Side-chain replacements in a nanobody designed against a bacterial DUF4180 domain-containing protein

The site on this bacterial DUF4180 domain-containing protein posed a problem of mixed chemistry. On its largely helical surface, a phenylalanine and several aliphatic side chains lay among carboxylates, arginines and glutamines. A binder to such a surface has to cover nonpolar atoms while compensating any polar groups that it removes from water.

Target sequence: MPDIVMELHGMPVLVCAAEGPKLADEAAALDLIGEAMYAGAQWVSVPVERVAEDFFLLRTGLAGEIAQKFVNYRLCLTIVGDISHHVASSTALRDFVFETNRGRQLWFVTTPDEFAERLRPRTSGPTSQPRPEAGASADSGA

Starting nanobody (VHH) sequence: DVQLQASGGGSVQAGGSLRLSCVASQNLSRFFLMGWYRQVPGSQRERVALIFLDAIIYAGSVEGRFTISRDNAKNSIYLQMNNLKPEDSAVYYCRAIGSGSYWGQGTQVTVSS

All structures and binding effects described here were computed rather than measured. Residues were numbered sequentially along each chain, not by an antibody convention, and CDR1, CDR2 and CDR3 denote the nanobody's hypervariable loops. Each variant carried one replacement and was compared with the running best, initially the starting design.

Leu33→Ile altered a CDR1 residue that rested against target Phe96 and Glu99. Predicted binding went up, and the replacement was carried forward. Ile33 touched the same residues, so the contacts alone did not explain the gain. Isoleucine branches closer to the backbone than leucine and may have fitted this space better.

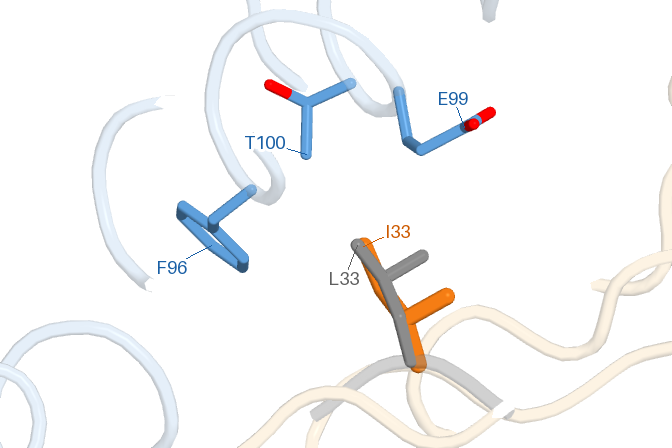
Binder Leu33→Ile, with the old side chain in gray, the new one in orange and target Phe96, Glu99 and Thr100 in blue. In every panel, a dashed line is a polar contact in that particular model; the text follows the consensus of the predictions, so the two can differ.

Asp54→Glu lengthened a CDR2 side chain that formed a hydrogen bond with target Gln68. The variant showed poorer predicted binding and was set aside. Glu54 still touched Gln68 but lacked the hydrogen bond. Since the charge was unchanged, the likely cause was geometric, with the extra methylene carrying the carboxylate out of position.

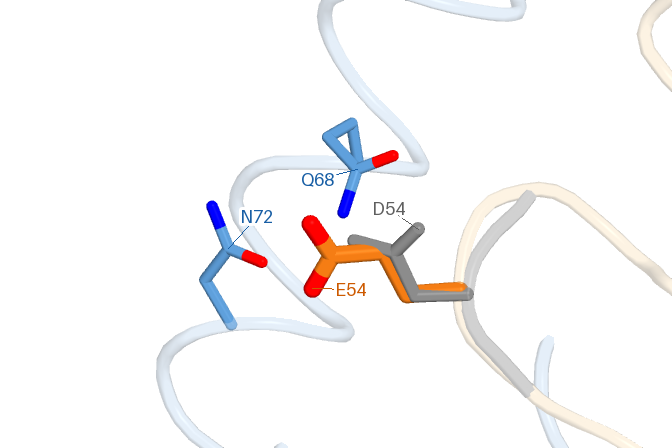
Binder Asp54→Glu beside target Gln68 and Asn72.

Ser101→Trp replaced a CDR3 serine that lay against target Asp95 and was hydrogen-bonded to it. Binding was predicted to be greatly weakened relative to the running best, and serine was retained. The variant could not be placed reliably on the target, leaving its contacts unknown. Loss of the hydroxyl, the bulk of the indole ring, or both could have been responsible.

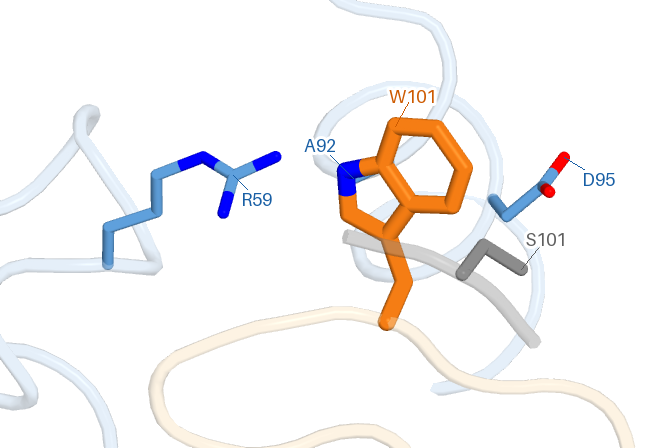
Binder Ser101→Trp with target Arg59, Ala92 and Asp95.

The Ile97→Phe variant was built from the running best, in which this CDR3 isoleucine sat against target Asp95 and Phe96. It was by far the weaker binder in the prediction and was discarded. No dependable binding geometry emerged. Although aromatic rings often associate favorably, there may have been no room for another beside target Phe96.

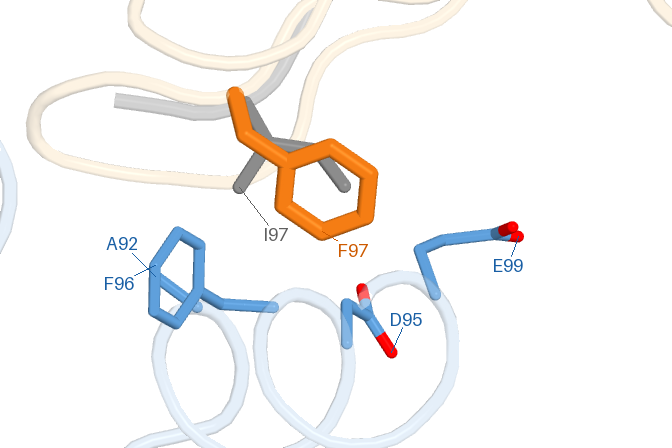
Binder Ile97→Phe, superimposed on the earlier design's pose, with target Ala92, Asp95, Phe96 and Glu99.

Ser99→Arg changed a CDR3 residue in contact with target Arg59. In the calculation, this variant behaved as a severely compromised binder, and it was not kept. Its position on the target was uncertain. A long, positively charged side chain next to a target arginine plausibly brought both repulsion and crowding.

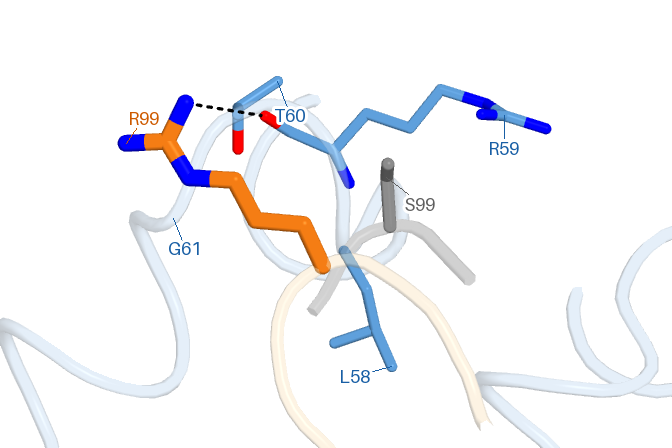
Binder Ser99→Arg with target Leu58, Arg59, Thr60 and Gly61.

Ser101→Glu put a carboxylate in place of the CDR3 hydroxyl that bonded to target Asp95. Predicted binding fell sharply, and the running best stood. No reliable complex was obtained. Ionized glutamate cannot donate a side-chain hydrogen bond to aspartate and would repel it, although the similar result with neutral tryptophan suggested that charge was not the only difficulty.

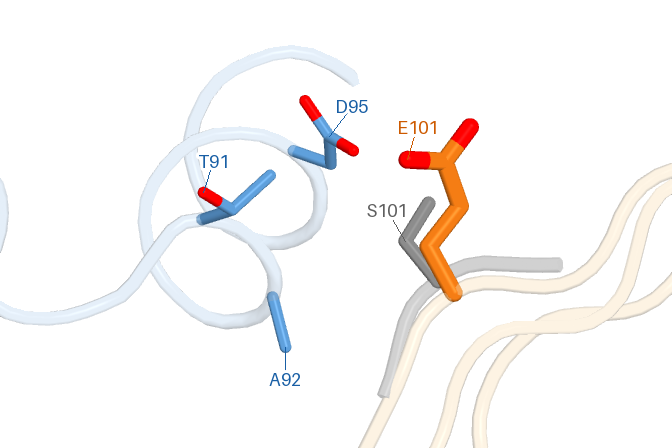
Binder Ser101→Glu, superimposed on the earlier design's pose, with target Thr91, Ala92 and Asp95.

Leu53→Asn introduced an amide where a CDR2 leucine lay against target Ala67 and Gln68. The variant showed much poorer computed binding and was dropped. Asn53 remained in contact with Gln68 but no longer reached Ala67. Asparagine resembles leucine in outline but is polar, so it was probably a poor partner for the alanine methyl group and more costly to withdraw from water.

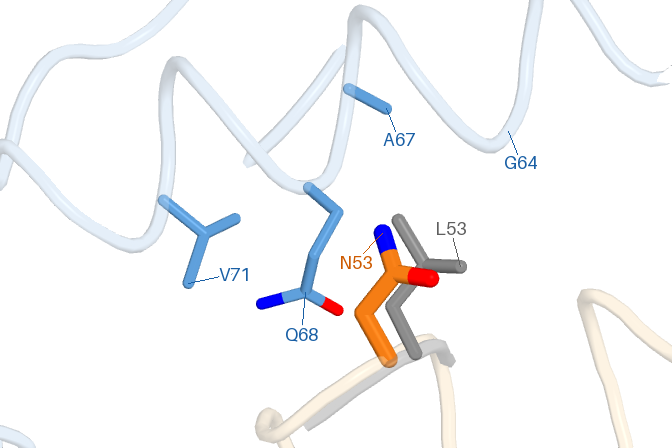
Binder Leu53→Asn, with the earlier binder superimposed on the new pose, near target Gly64, Ala67, Gln68 and Val71.

Phe32→Glu removed a CDR1 ring that spanned target Leu58, Gly61, Gly64 and Phe96. Predicted binding was essentially unchanged relative to the running best, which kept its phenylalanine. Glu32 touched Gly64 and Phe96 but lost Leu58 and Gly61. The contacts did not explain why so drastic a chemical change was tolerated. The ring may have contributed less than its reach implied.

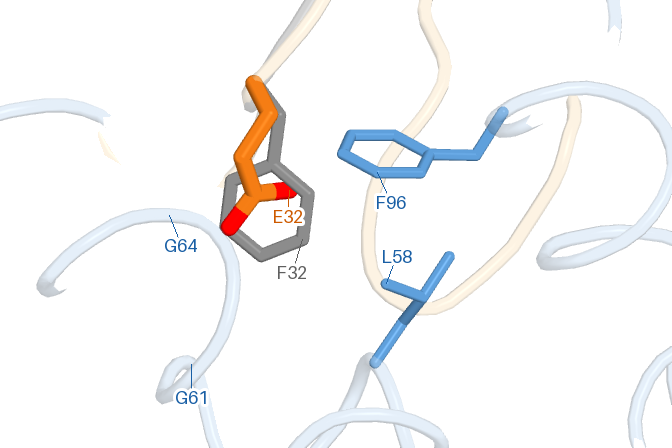
Binder Phe32→Glu with target Leu58, Gly61, Gly64 and Phe96.

The Ser101→His variant was made from the running best by exchanging the CDR3 hydroxyl bonded to target Asp95 for an imidazole. It was predicted to be much the weaker binder and was rejected. Its contacts could not be assigned with confidence. Histidine can donate a hydrogen bond, so that ability alone appeared insufficient without serine's small size or geometry.

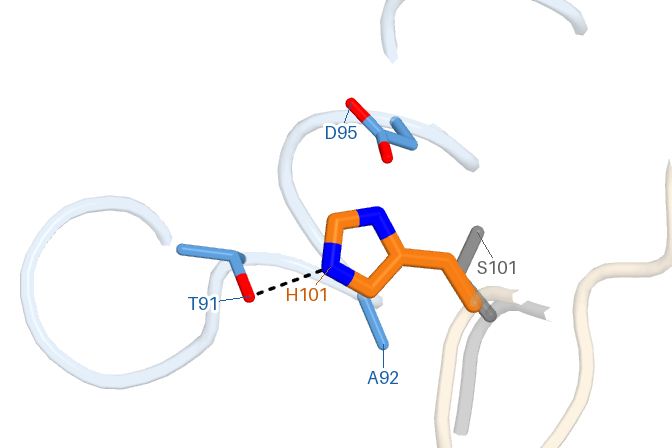
Binder Ser101→His with target Thr91, Ala92 and Asp95.

Leu53→Pro placed a cyclic residue at the CDR2 position that touched target Ala67 and Gln68. As modelled, the variant behaved as a heavily compromised binder, and leucine stayed. Pro53 met target Gln68 and Val71, and the nanobody shifted on the surface. Binder Phe32 left target Leu58, Gly61 and Gly64 for Ala67, while binder Ile33 and Phe52 gained contact with target Thr100 and Gly103, respectively. Proline's restricted backbone may have reshaped the loop. Like asparagine, it also lost Ala67, which supported a role for leucine in covering that target residue.

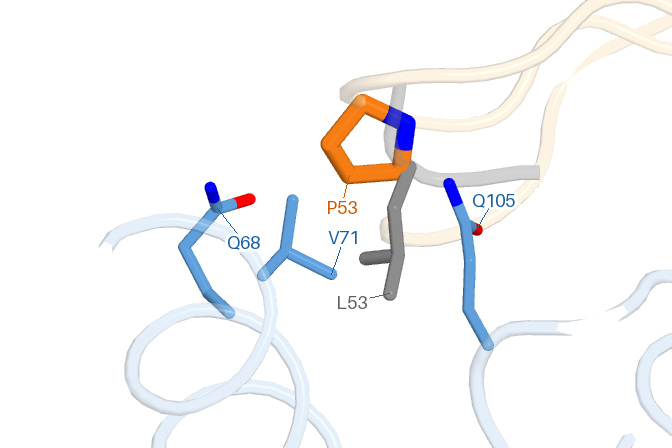
Binder Leu53→Pro, with the earlier binder superimposed on the new pose, near target Gln68, Val71 and Gln105.

Ser101→Met substituted a flexible, nonpolar chain for the CDR3 serine bonded to target Asp95. Computed binding dropped steeply, and the replacement was not adopted. The variant had no well-defined placement. Flexibility apparently could not make up for added bulk and a missing hydroxyl, the features shared by all four replacements of this serine.

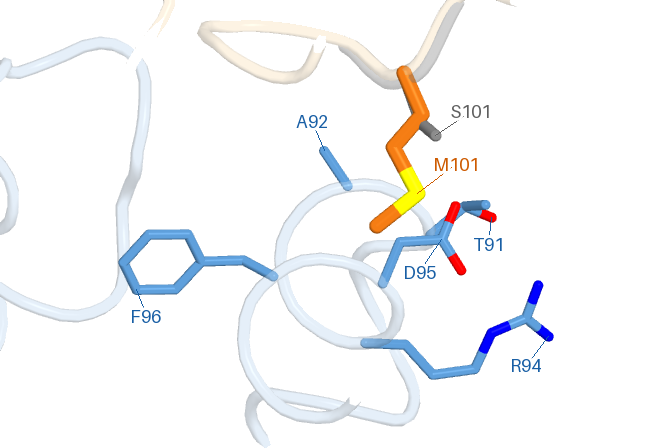
Binder Ser101→Met, superimposed on the earlier design's pose, with target Thr91, Ala92, Arg94, Asp95 and Phe96.

Ile97→Pro changed the CDR3 residue lying against target Asp95 and Phe96. The variant showed far poorer predicted binding, so isoleucine was retained. The arrangement of the complex was unresolved. Proline offers less nonpolar reach and lacks a backbone amide hydrogen, so it could have disturbed both the contact and the conformation of CDR3.

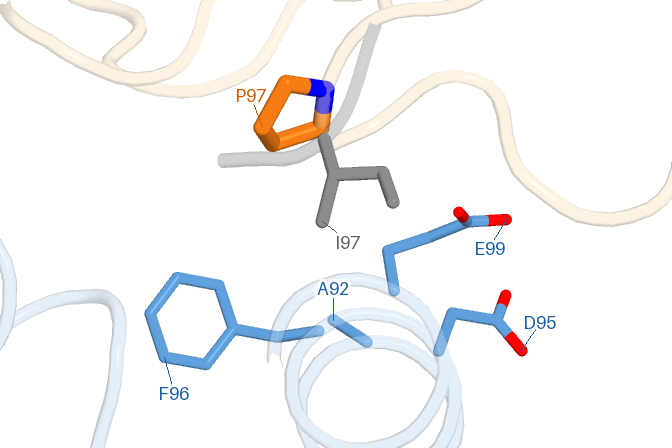
Binder Ile97→Pro, superimposed on the earlier design's pose, with target Ala92, Asp95, Phe96 and Glu99.

Ile97→Leu exchanged the same neighbor of target Asp95 and Phe96 for its isomer. Binding was computed to be greatly weakened relative to the running best, and the variant was discarded. It too lacked a trustworthy binding geometry. Because size and hydrophobicity were nearly conserved, shape was the likely requirement: isoleucine branches at the β-carbon, whereas leucine, phenylalanine and proline do not.

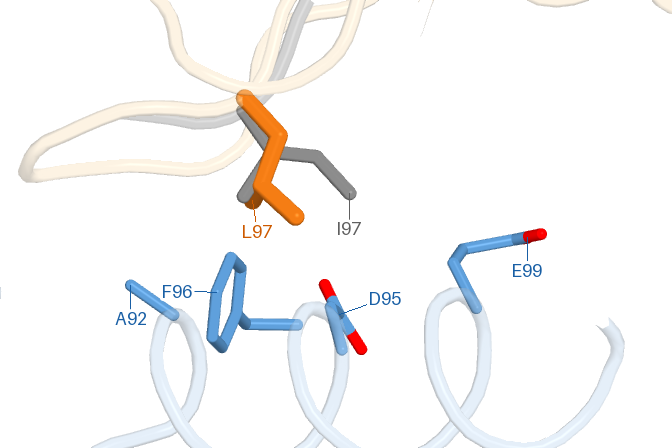
Binder Ile97→Leu with target Ala92, Asp95, Phe96 and Glu99.

The Asp54→Thr variant was derived from the running best by replacing the CDR2 carboxylate that hydrogen-bonded to target Gln68. It was predicted to be the stronger binder and became the running best, now carrying Ile33 and Thr54. Threonine preserved a hydrogen bond to Gln68. Together with the glutamate result, this suggested that a short polar side chain suited the position. A neutral hydroxyl may also have been easier to strip of water than a carboxylate.

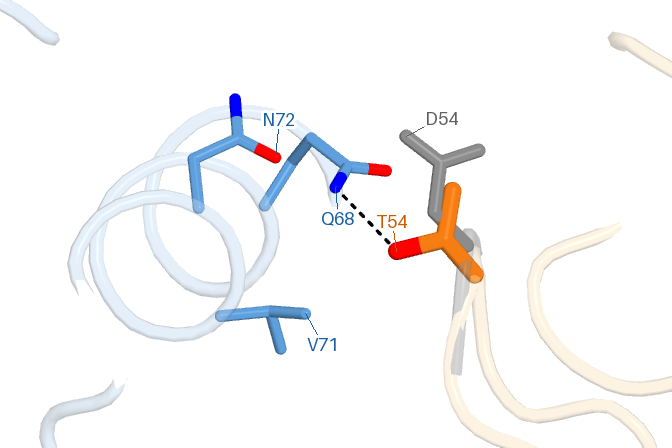
Binder Asp54→Thr with target Gln68, Val71 and Asn72.

Ile57→Glu altered a CDR2 residue that only grazed target Gly103 and Gln105. The variant behaved as an improved binder in the prediction, and Glu57 joined Ile33 and Thr54 in the running best. The glutamate settled against target Gly103 and formed a hydrogen bond with the backbone of Arg104, while binder Phe52 gained contact with target Ala67. The benefit probably came from giving the target loop a polar partner, which isoleucine's side chain could not provide. Nearby target arginines may have favored the negative charge, although Glu57 formed no salt bridge in the model.

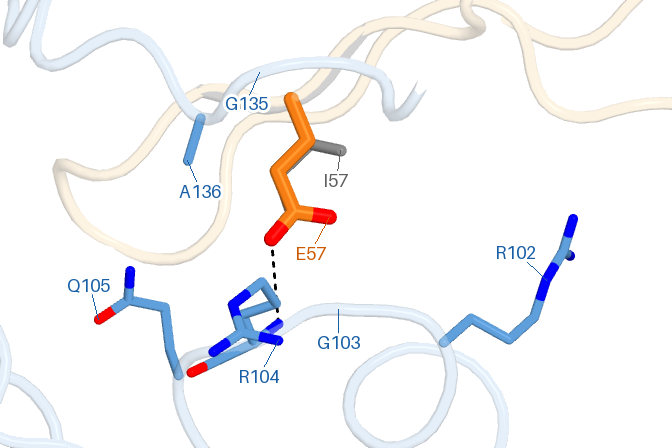
Binder Ile57→Glu, with the earlier binder superimposed on the new pose, near target Arg102, Gly103, Arg104 and Gln105.

Ile33→Ser shortened the CDR1 side chain that rested on target Phe96 and Glu99. Predicted binding went down by a large margin, and Ile33 was kept. No convincing placement was found. Serine presumably left the target ring poorly covered, consistent with a need for the aliphatic bulk that both leucine and isoleucine supplied.

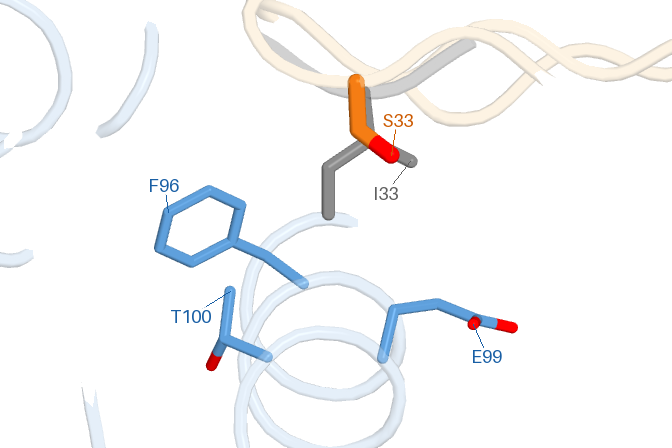
Binder Ile33→Ser with target Phe96, Glu99 and Thr100.

Ile56→Leu changed a CDR2 residue that had no persistent contact with the target. The variant showed about the same predicted binding and was not carried forward. Leu56 likewise found no consistent partner, which probably explained why the exchange mattered little.

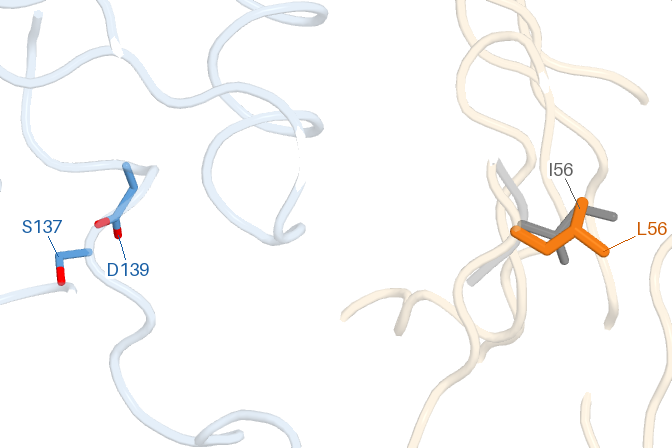
Binder Ile56→Leu with target Ser137 and Asp139.

The best design overall combined Leu33→Ile, Asp54→Thr and Ile57→Glu. It was predicted to bind far better than the starting nanobody, and its interface was modelled with confidence.

Final nanobody sequence: DVQLQASGGGSVQAGGSLRLSCVASQNLSRFFIMGWYRQVPGSQRERVALIFLTAIEYAGSVEGRFTISRDNAKNSIYLQMNNLKPEDSAVYYCRAIGSGSYWGQGTQVTVSS

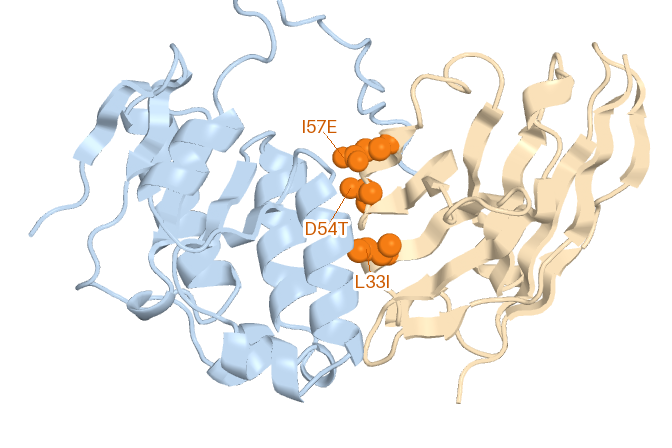
The whole final complex, with the target in pale blue, the binder in pale orange and side chains that differ from the start as orange spheres.

Taken together, the predictions favored closely fitted aliphatic side chains over the target's nonpolar surface: isoleucine at binder positions 33 and 97 against target Phe96, and leucine at binder position 53 against target Ala67. Around these, they favored polar groups of suitable reach, namely binder Ser101 for target Asp95, Thr54 for target Gln68, and Glu57 for the backbone of target Arg104.

Other binder residues contributed to the modelled interface but were never varied, so their importance remained untested. Arg95 formed salt bridges with target Asp95 and Glu99, Arg47 and Tyr37 also engaged target Glu99, and Phe52 lay across target Ala67, Phe96, Thr100, Gln105 and Leu106. Binder positions 32 and 56 each tolerated the one replacement tried.

The predictions disfavored a small polar residue at binder position 33, asparagine or proline at 53, and a longer acid at 54. They were least forgiving in CDR3, where every replacement tried carried a large predicted cost, and there they favored keeping the β-branched Ile97 and the small serines at 99 and 101, without adding bulk or placing like charge beside target Arg59 or Asp95.